# Reshaping a minibinder against a bacterial pyrimidine/purine nucleoside phosphorylase

The surface we set out to examine was a patch of β-strands and loops on a bacterial pyrimidine/purine nucleoside phosphorylase. It offered an exposed strand edge, a group of aromatic side chains and a scattering of charges, and a 91-residue minibinder lay across it. Every structure and outcome here was computed, and binding was never measured.

The target sequence: MISSNTYFDGNVKSLGYQSATGASTLGVMEAGTYEFATDKHETMNVIEGTMTVLLPESSNWKTFKAGESYQIEANKTFQVKVAEQTSYLCQYK

The starting binder: GLSKEERLEIAKKMTKKEFRRYKRRLSRLLRRNRKKGKTVSQYSKKDKALFIDLKKILKNFVRVQTGQEALPMGIDKDANVYISGDEYLNQ

The two are predicted to dock like this:
Amino acid sequence: MISSNTYFDGNVKSLGYQSATGASTLGVMEAGTYEFATDKHETMNVIEGTMTVLLPESSNWKTFKAGESYQIEANKTFQVKVAEQTSYLCQYK
Amino acid sequence: GLSKEERLEIAKKMTKKEFRRYKRRLSRLLRRNRKKGKTVSQYSKKDKALFIDLKKILKNFVRVQTGQEALPMGIDKDANVYISGDEYLNQ
Repeated sequence: MISSNTYFDGNVKSLGYQSATGASTLGVMEAGTYEFATDKHETMNVIEGTMTVLLPESSNWKTFKAGESYQIEANKTFQVKVAEQTSYLCQYK
Repeated sequence: GLSKEERLEIAKKMTKKEFRRYKRRLSRLLRRNRKKGKTVSQYSKKDKALFIDLKKILKNFVRVQTGQEALPMGIDKDANVYISGDEYLNQ
């Protein structure tokens, strides 16, 4: 069953589903800064927009544009800044 | 830390009030470590175990109640925790 997820009082919304490779979420973020806690390893794929990301154990923010991806370990936290509505595909392993 | 089976058993017996209490426990854990400037890898051994246990118990509860696989949690600037299924508990 496709799930609907809402975070940060509606500022981030996603649809959850199962793909051939595992669970996925397809979502959109309003402009802002967000922090997430991971349970499983994640591959974050930026679809439209740009994410400025502070990865676990990093002291420096890195920028990822549409078509780029980054990975986050299980059981960590990370931060994401977006300057405009930004869409993504997150894959869970 | 708790075993996978222990975390699941807690979630199966959990009420909506207990779910909210567990969320507050996770929020307090995140907040106190944030005040110390710590990332998760810098947490004390006790706090790392608690982070994992609380997170997985909350996600297990959502799975038990809704049948949906739990998704990552959102943490706001005040360390309030957002999780799939919060609307179920806000009714």

The binder's first strand paired with that edge, its M73 and I75 making backbone hydrogen bonds to target A37 and E35. Its third helix covered target D39, N75 and T77. Each trial placed substitutions in the best binder so far, the parent sequence, and was judged against it.

## Trial 1: K55M

We began in the third helix, where K55 formed a salt bridge with target D39, hydrogen-bonded to N75 and touched T38. With methionine, predicted binding was unchanged, and the parent sequence stayed. M55 lay against the same residues, while binder K56 reached target N75 and binder R63 paired with target D39. These neighbours may have made up for the missing amine.

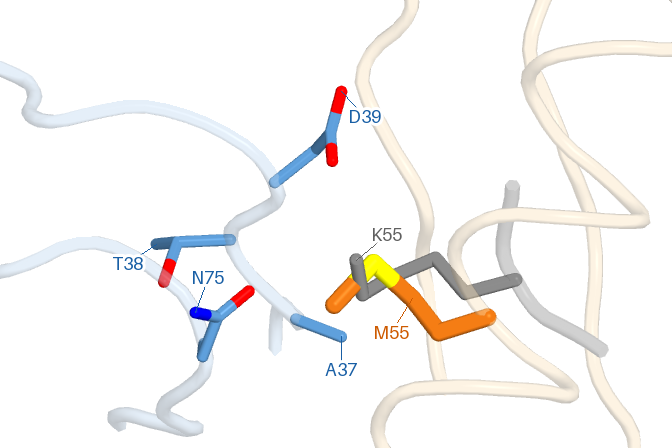
K55M beside target T38, D39 and N75, with the old side chain gray, the new one orange and target residues blue. Dashes in these pictures mark polar contacts in a single prediction; the text counts only contacts that most of the models share.

## Trial 2: I75F

In the paired strand, I75 rested on target E35 and A37. Phenylalanine ranked about the same and was not kept. It preserved those contacts and the backbone pairing, but binder F51 lost touch with target A37 and N75, suggesting that the rings competed for space.

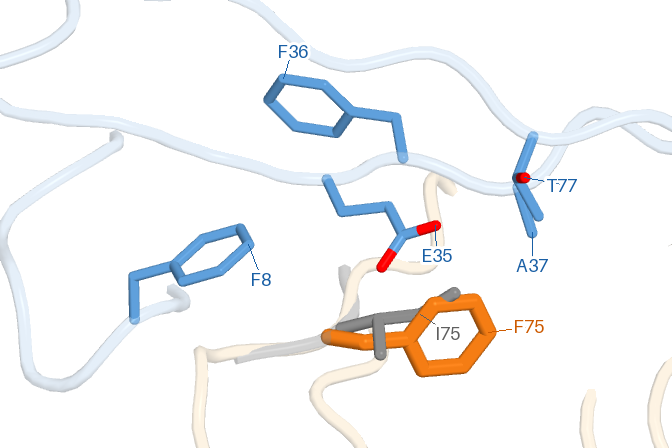
I75F near target E35, A37 and T77.

## Trial 3: G74A

Next door, G74 only grazed target Y7, F8, E35 and F36. Alanine left predicted affinity level, so glycine remained. The added methyl met target Y7, F8 and F36, but binder Y82 came away from F8, perhaps cancelling the gain.

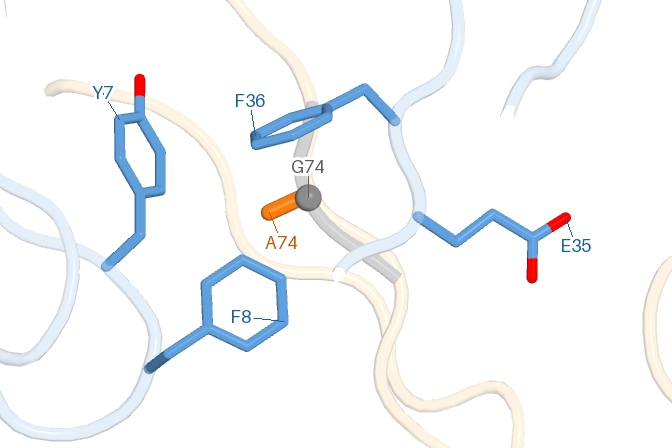
G74A among target Y7, F8 and F36.

## Trial 4: L71F and I75F

Both positions lay in the first strand, L71 against target T25 and Y92, and I75 against target E35 and A37. The pair ranked lower and was dropped. F71 merely brushed target Y7 and Y92, while F75 retained the old contacts. Since I75F alone had been neutral, the cost probably came from L71F or from combining the bulky rings.

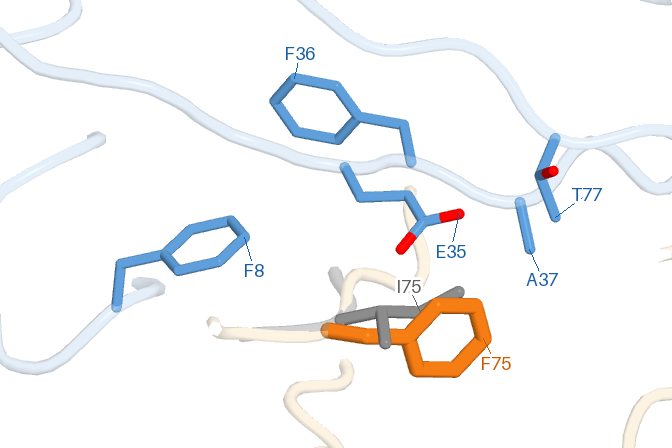
I75F alongside target E35, F36 and A37.

## Trial 5: S41R and P72I

Loop residue S41 hydrogen-bonded to target E57. In the first strand, P72 touched target Y92 and bonded through its backbone to Y7. Predicted binding held steady, and neither substitution was retained. R41 made a salt bridge with target E57, and I72 met target Y7, T25 and F36. Binder S84 lost its hydrogen bond to target N5, possibly offsetting those additions.

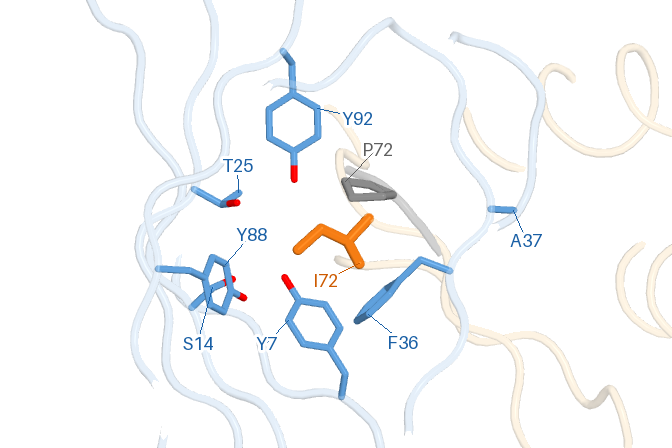
P72I amid target Y7, T25, F36 and Y92.

## Trial 6: D76M

Further along that strand, D76 scarcely reached target F8. Predicted affinity was lower with methionine, which was set aside. M76 settled on F8, but binder P72 lost its bond to target Y7 and its contact with Y92. A local hydrophobic gain may have shifted the rest of the strand.

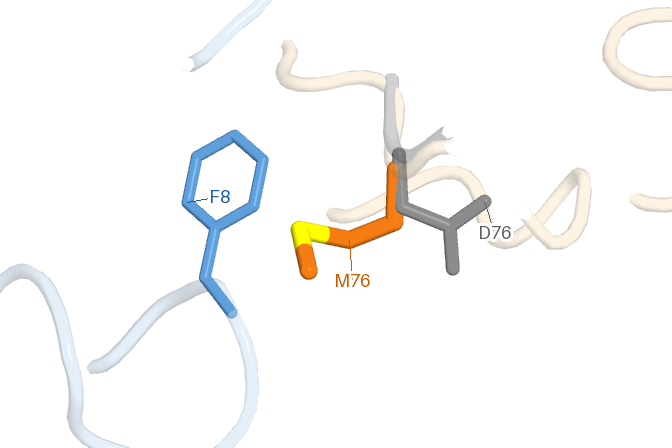
D76M next to target F8.

## Trial 7: I52D and K59H

Back in the third helix, I52 touched target N75, and K59 formed a salt bridge with target D39. The variant ranked alongside the parent sequence and did not replace it. D52 had no lasting partner, and H59 touched target D39 without the bridge. Either the old contacts were dispensable, or new ones, such as binder Q68 bonding to target S3, compensated.

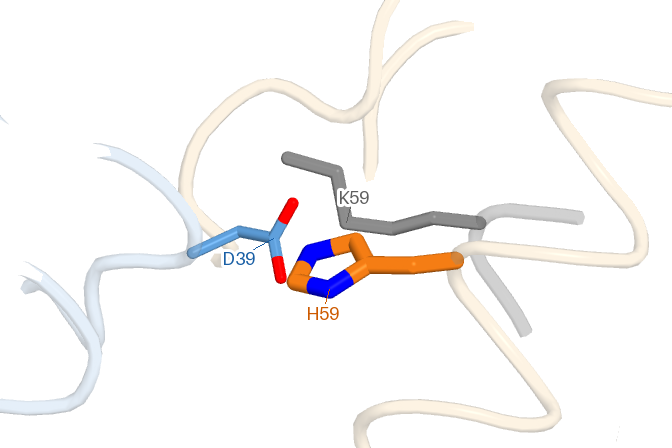
K59H beside target D39.

## Trial 8: I75V

Here I75, lying over target E35 and A37, was shortened by one carbon. Predicted binding was weaker, so isoleucine stayed. Valine kept the backbone pairing but no longer reached target A37, suggesting that side-chain reach mattered too.

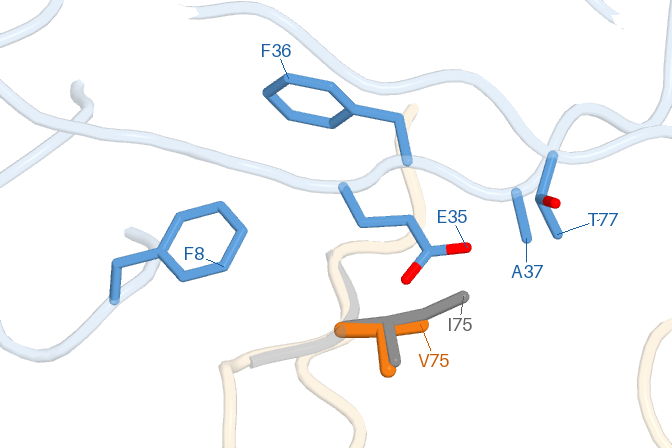
I75V near target E35, A37 and T77.

## Trial 9: T39N and K55Q

Binder T39, in a loop, skimmed target E57, while K55 engaged target T38, D39 and N75. This pair ranked higher and became the parent sequence. N39 made no persistent contact. Q55 lay along target A37, T38 and D39, hydrogen-bonding to the backbone of the latter two. An amide is well suited to exposed backbone, so Q55 seemed the likelier contributor, although neither substitution was tested alone.

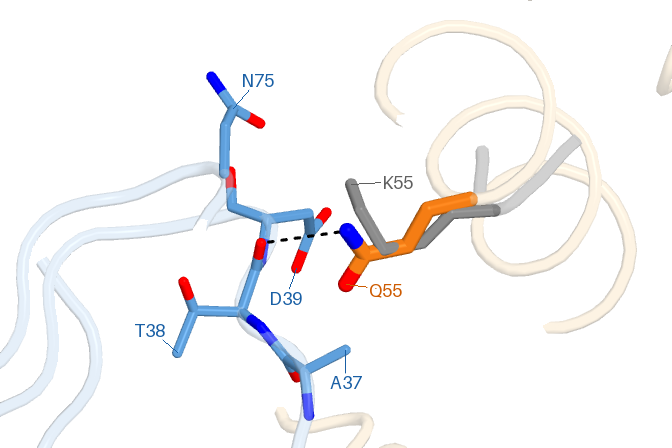
K55Q with target A37, T38, D39 and N75.

## Trial 10: K48Y

K48, in the third helix, had no stable partner on the target. Tyrosine improved predicted binding and was carried forward. Y48 hydrogen-bonded to the backbone of target N75, with no other contacts changing. Its rigid ring probably positioned a polar group where flexible lysine had not.

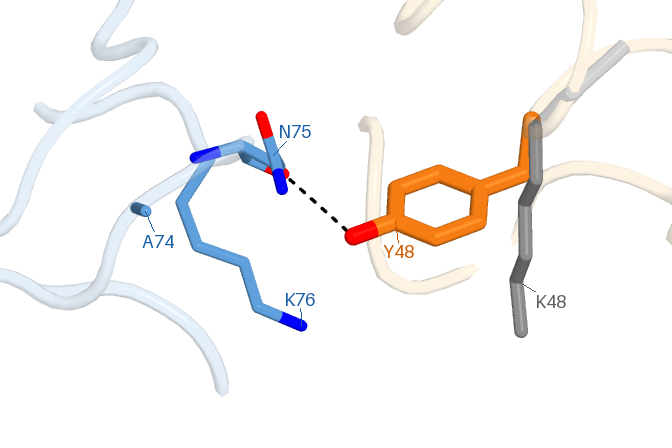
K48Y beside target A74, N75 and K76.

## Trial 11: I75V and E87R

I75 now paired with and rested on target E35, while E87, in the fourth helix, hardly met target T6. Predicted affinity was far lower, and both substitutions were discarded. V75 still held target E35, and R87 bonded to the backbone of target S4, but binder Q55 lost contacts with target A37, T38 and D39. Valine had been unfavorable before, though its share of this larger drop was uncertain.

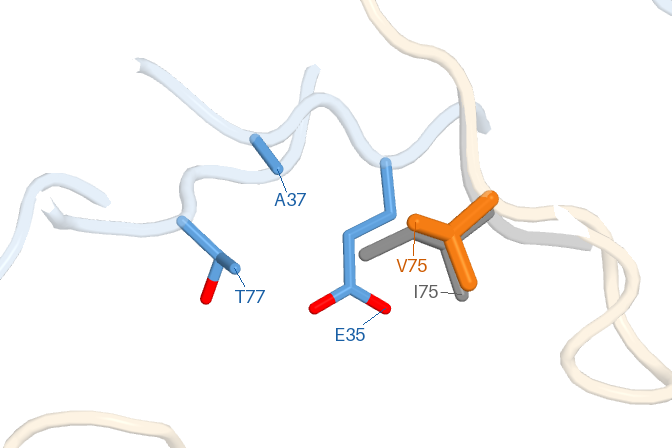
I75V alongside target E35, A37 and T77.

## Trial 12: S41D

By this point, loop residue S41 only brushed target E57. With aspartate, predicted binding was unchanged, and serine was kept. D41 formed a salt bridge with target K76 and bonded to the backbone of E57. Repulsion from that glutamate's side chain may have erased the benefit.

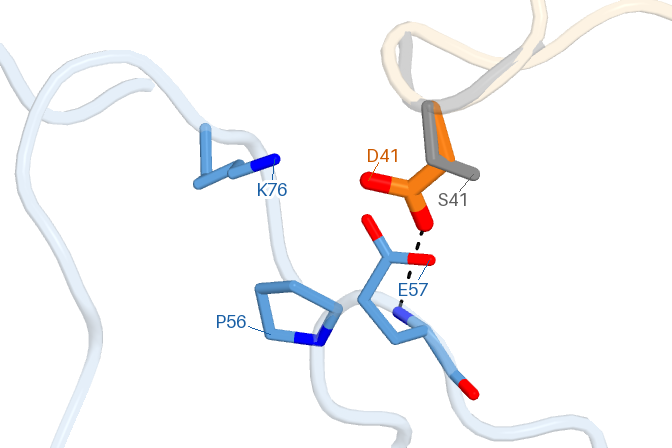
S41D among target P56, E57 and K76.

## Trial 13: V40L and A70S

Both sites were in loops, V40 touching target T77 and A70 touching target A23 and Y92. The variant was expected to be a weaker binder and was dropped. L40 moved to target K76, while S70 bonded to the backbone of target S24 but left A23. Either shift could have loosened the fit.

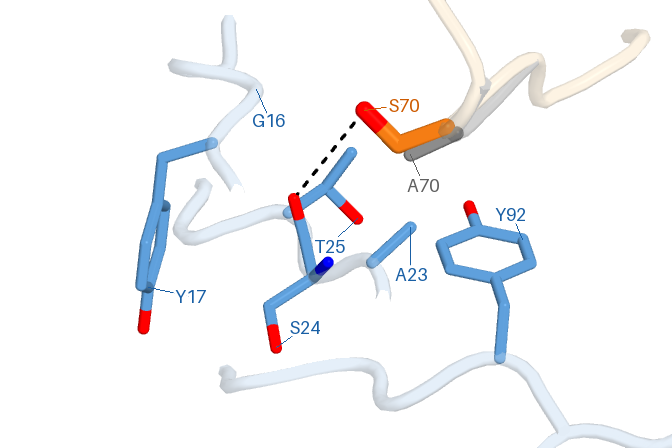
A70S near target A23, S24 and Y92.

## Trial 14: P72T

P72, in the first strand, now lay against target Y7, T25 and Y92. Predicted binding was stronger with threonine, which joined the parent sequence. T72 touched target Y7 and F36 and hydrogen-bonded to Y92. Isoleucine, also branched and strand-friendly, had brought no gain alongside S41R, so the hydroxyl may have made the difference.

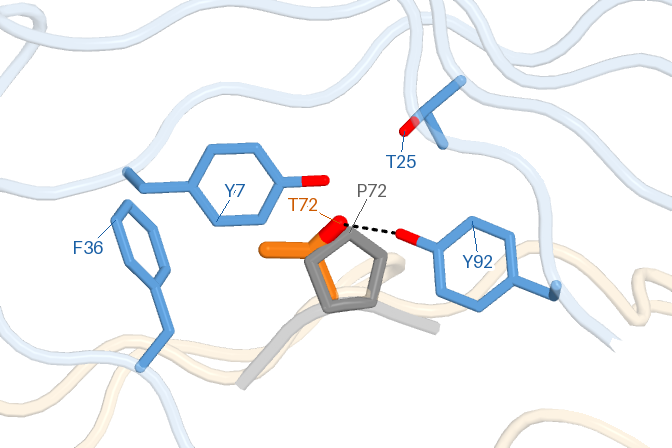
P72T amid target Y7, T25, F36 and Y92.

## Trial 15: R63N

From the third helix, R63 formed a salt bridge with target D39, though it also sat near the positive target K40. Asparagine ranked lower and was not adopted. It had no steady hold on the target, and binder K59 also lost its bridge to D39. Arginine's attraction had apparently outweighed the repulsion.

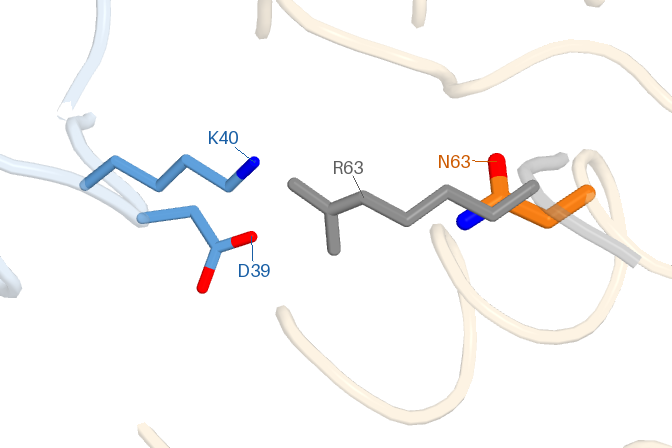
R63N with target D39 and K40.

## Trial 16: A70T

Loop residue A70 nestled against target A23, S24 and Y92. Threonine greatly reduced predicted binding, so alanine remained. T70 touched target A23, T25 and Y92, but binder Q68 lost its hydrogen bond to target S3, and binder E69 its salt bridge to target K40. The branched side chain probably displaced the loop.

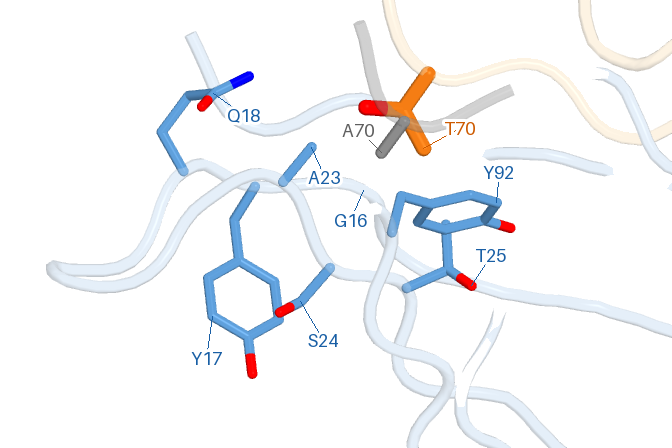
A70T beside target A23, S24, T25 and Y92.

## Trial 17: I52L and A70M

In the third helix I52 leaned on target N75, while A70 occupied its niche by target A23, S24 and Y92. The pair ranked far lower and was discarded. L52 still touched target N75, and M70 met target A23, K40 and Y92, but binder F51 and Q55 lost contacts. Crowding at position 70 would fit the serine and threonine results, although leucine could have contributed.

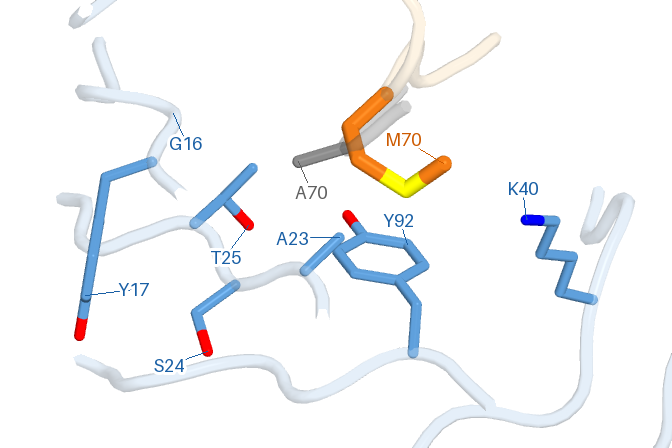
A70M near target A23, K40 and Y92.

## Trial 18: F51S

F51 extended from the third helix over target A37, N75 and T77. Predicted binding was far weaker with serine, and phenylalanine stayed. S51 made no lasting contact, and binder Q55 lost its bonds to the target backbone. The ring likely both covered this surface and steadied the helix.

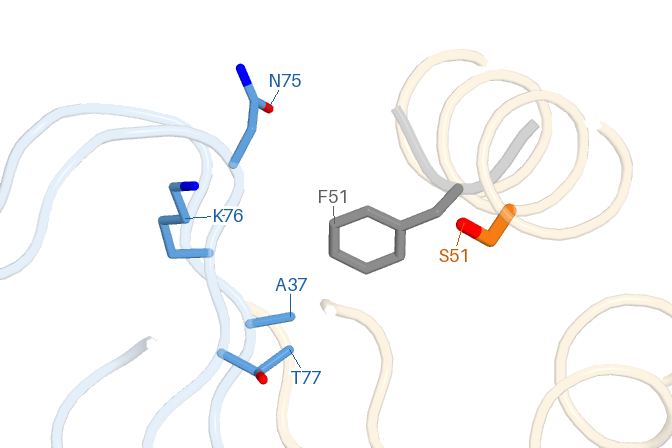
F51S with target A37, N75, K76 and T77.

## T39N, K48Y, K55Q and P72T together

The best design emerged from trial 14. It ranked far higher than the start, and its interface was predicted with confidence.

Its sequence: GLSKEERLEIAKKMTKKEFRRYKRRLSRLLRRNRKKGKNVSQYSKKDYALFIDLQKILKNFVRVQTGQEALTMGIDKDANVYISGDEYLNQ

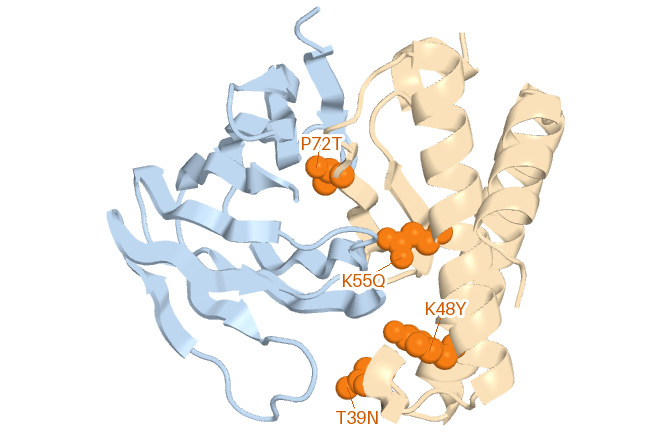
The final complex, with the target pale blue, the binder pale orange and the substituted side chains as orange spheres.

So what did this target want? Along its strand edge, the predictions favored backbone pairing through binder M73 and I75, with more bulk than valine at 75. Beside its aromatic residues, they favored a small alanine at binder position 70 and a hydrogen-bonding threonine at 72.

On the binder's third helix, they favored an aromatic ring at 51, tyrosine at 48 and probably glutamine at 55 to reach target backbone, and a long, positive side chain at 63 facing target D39.

They argued against enlarging binder A70, shrinking F51, I75 or R63, and placing methionine at 76 or phenylalanines at both 71 and 75. New salt bridges from position 41 brought no predicted gain, and extra hydrophobic contact alone was not enough.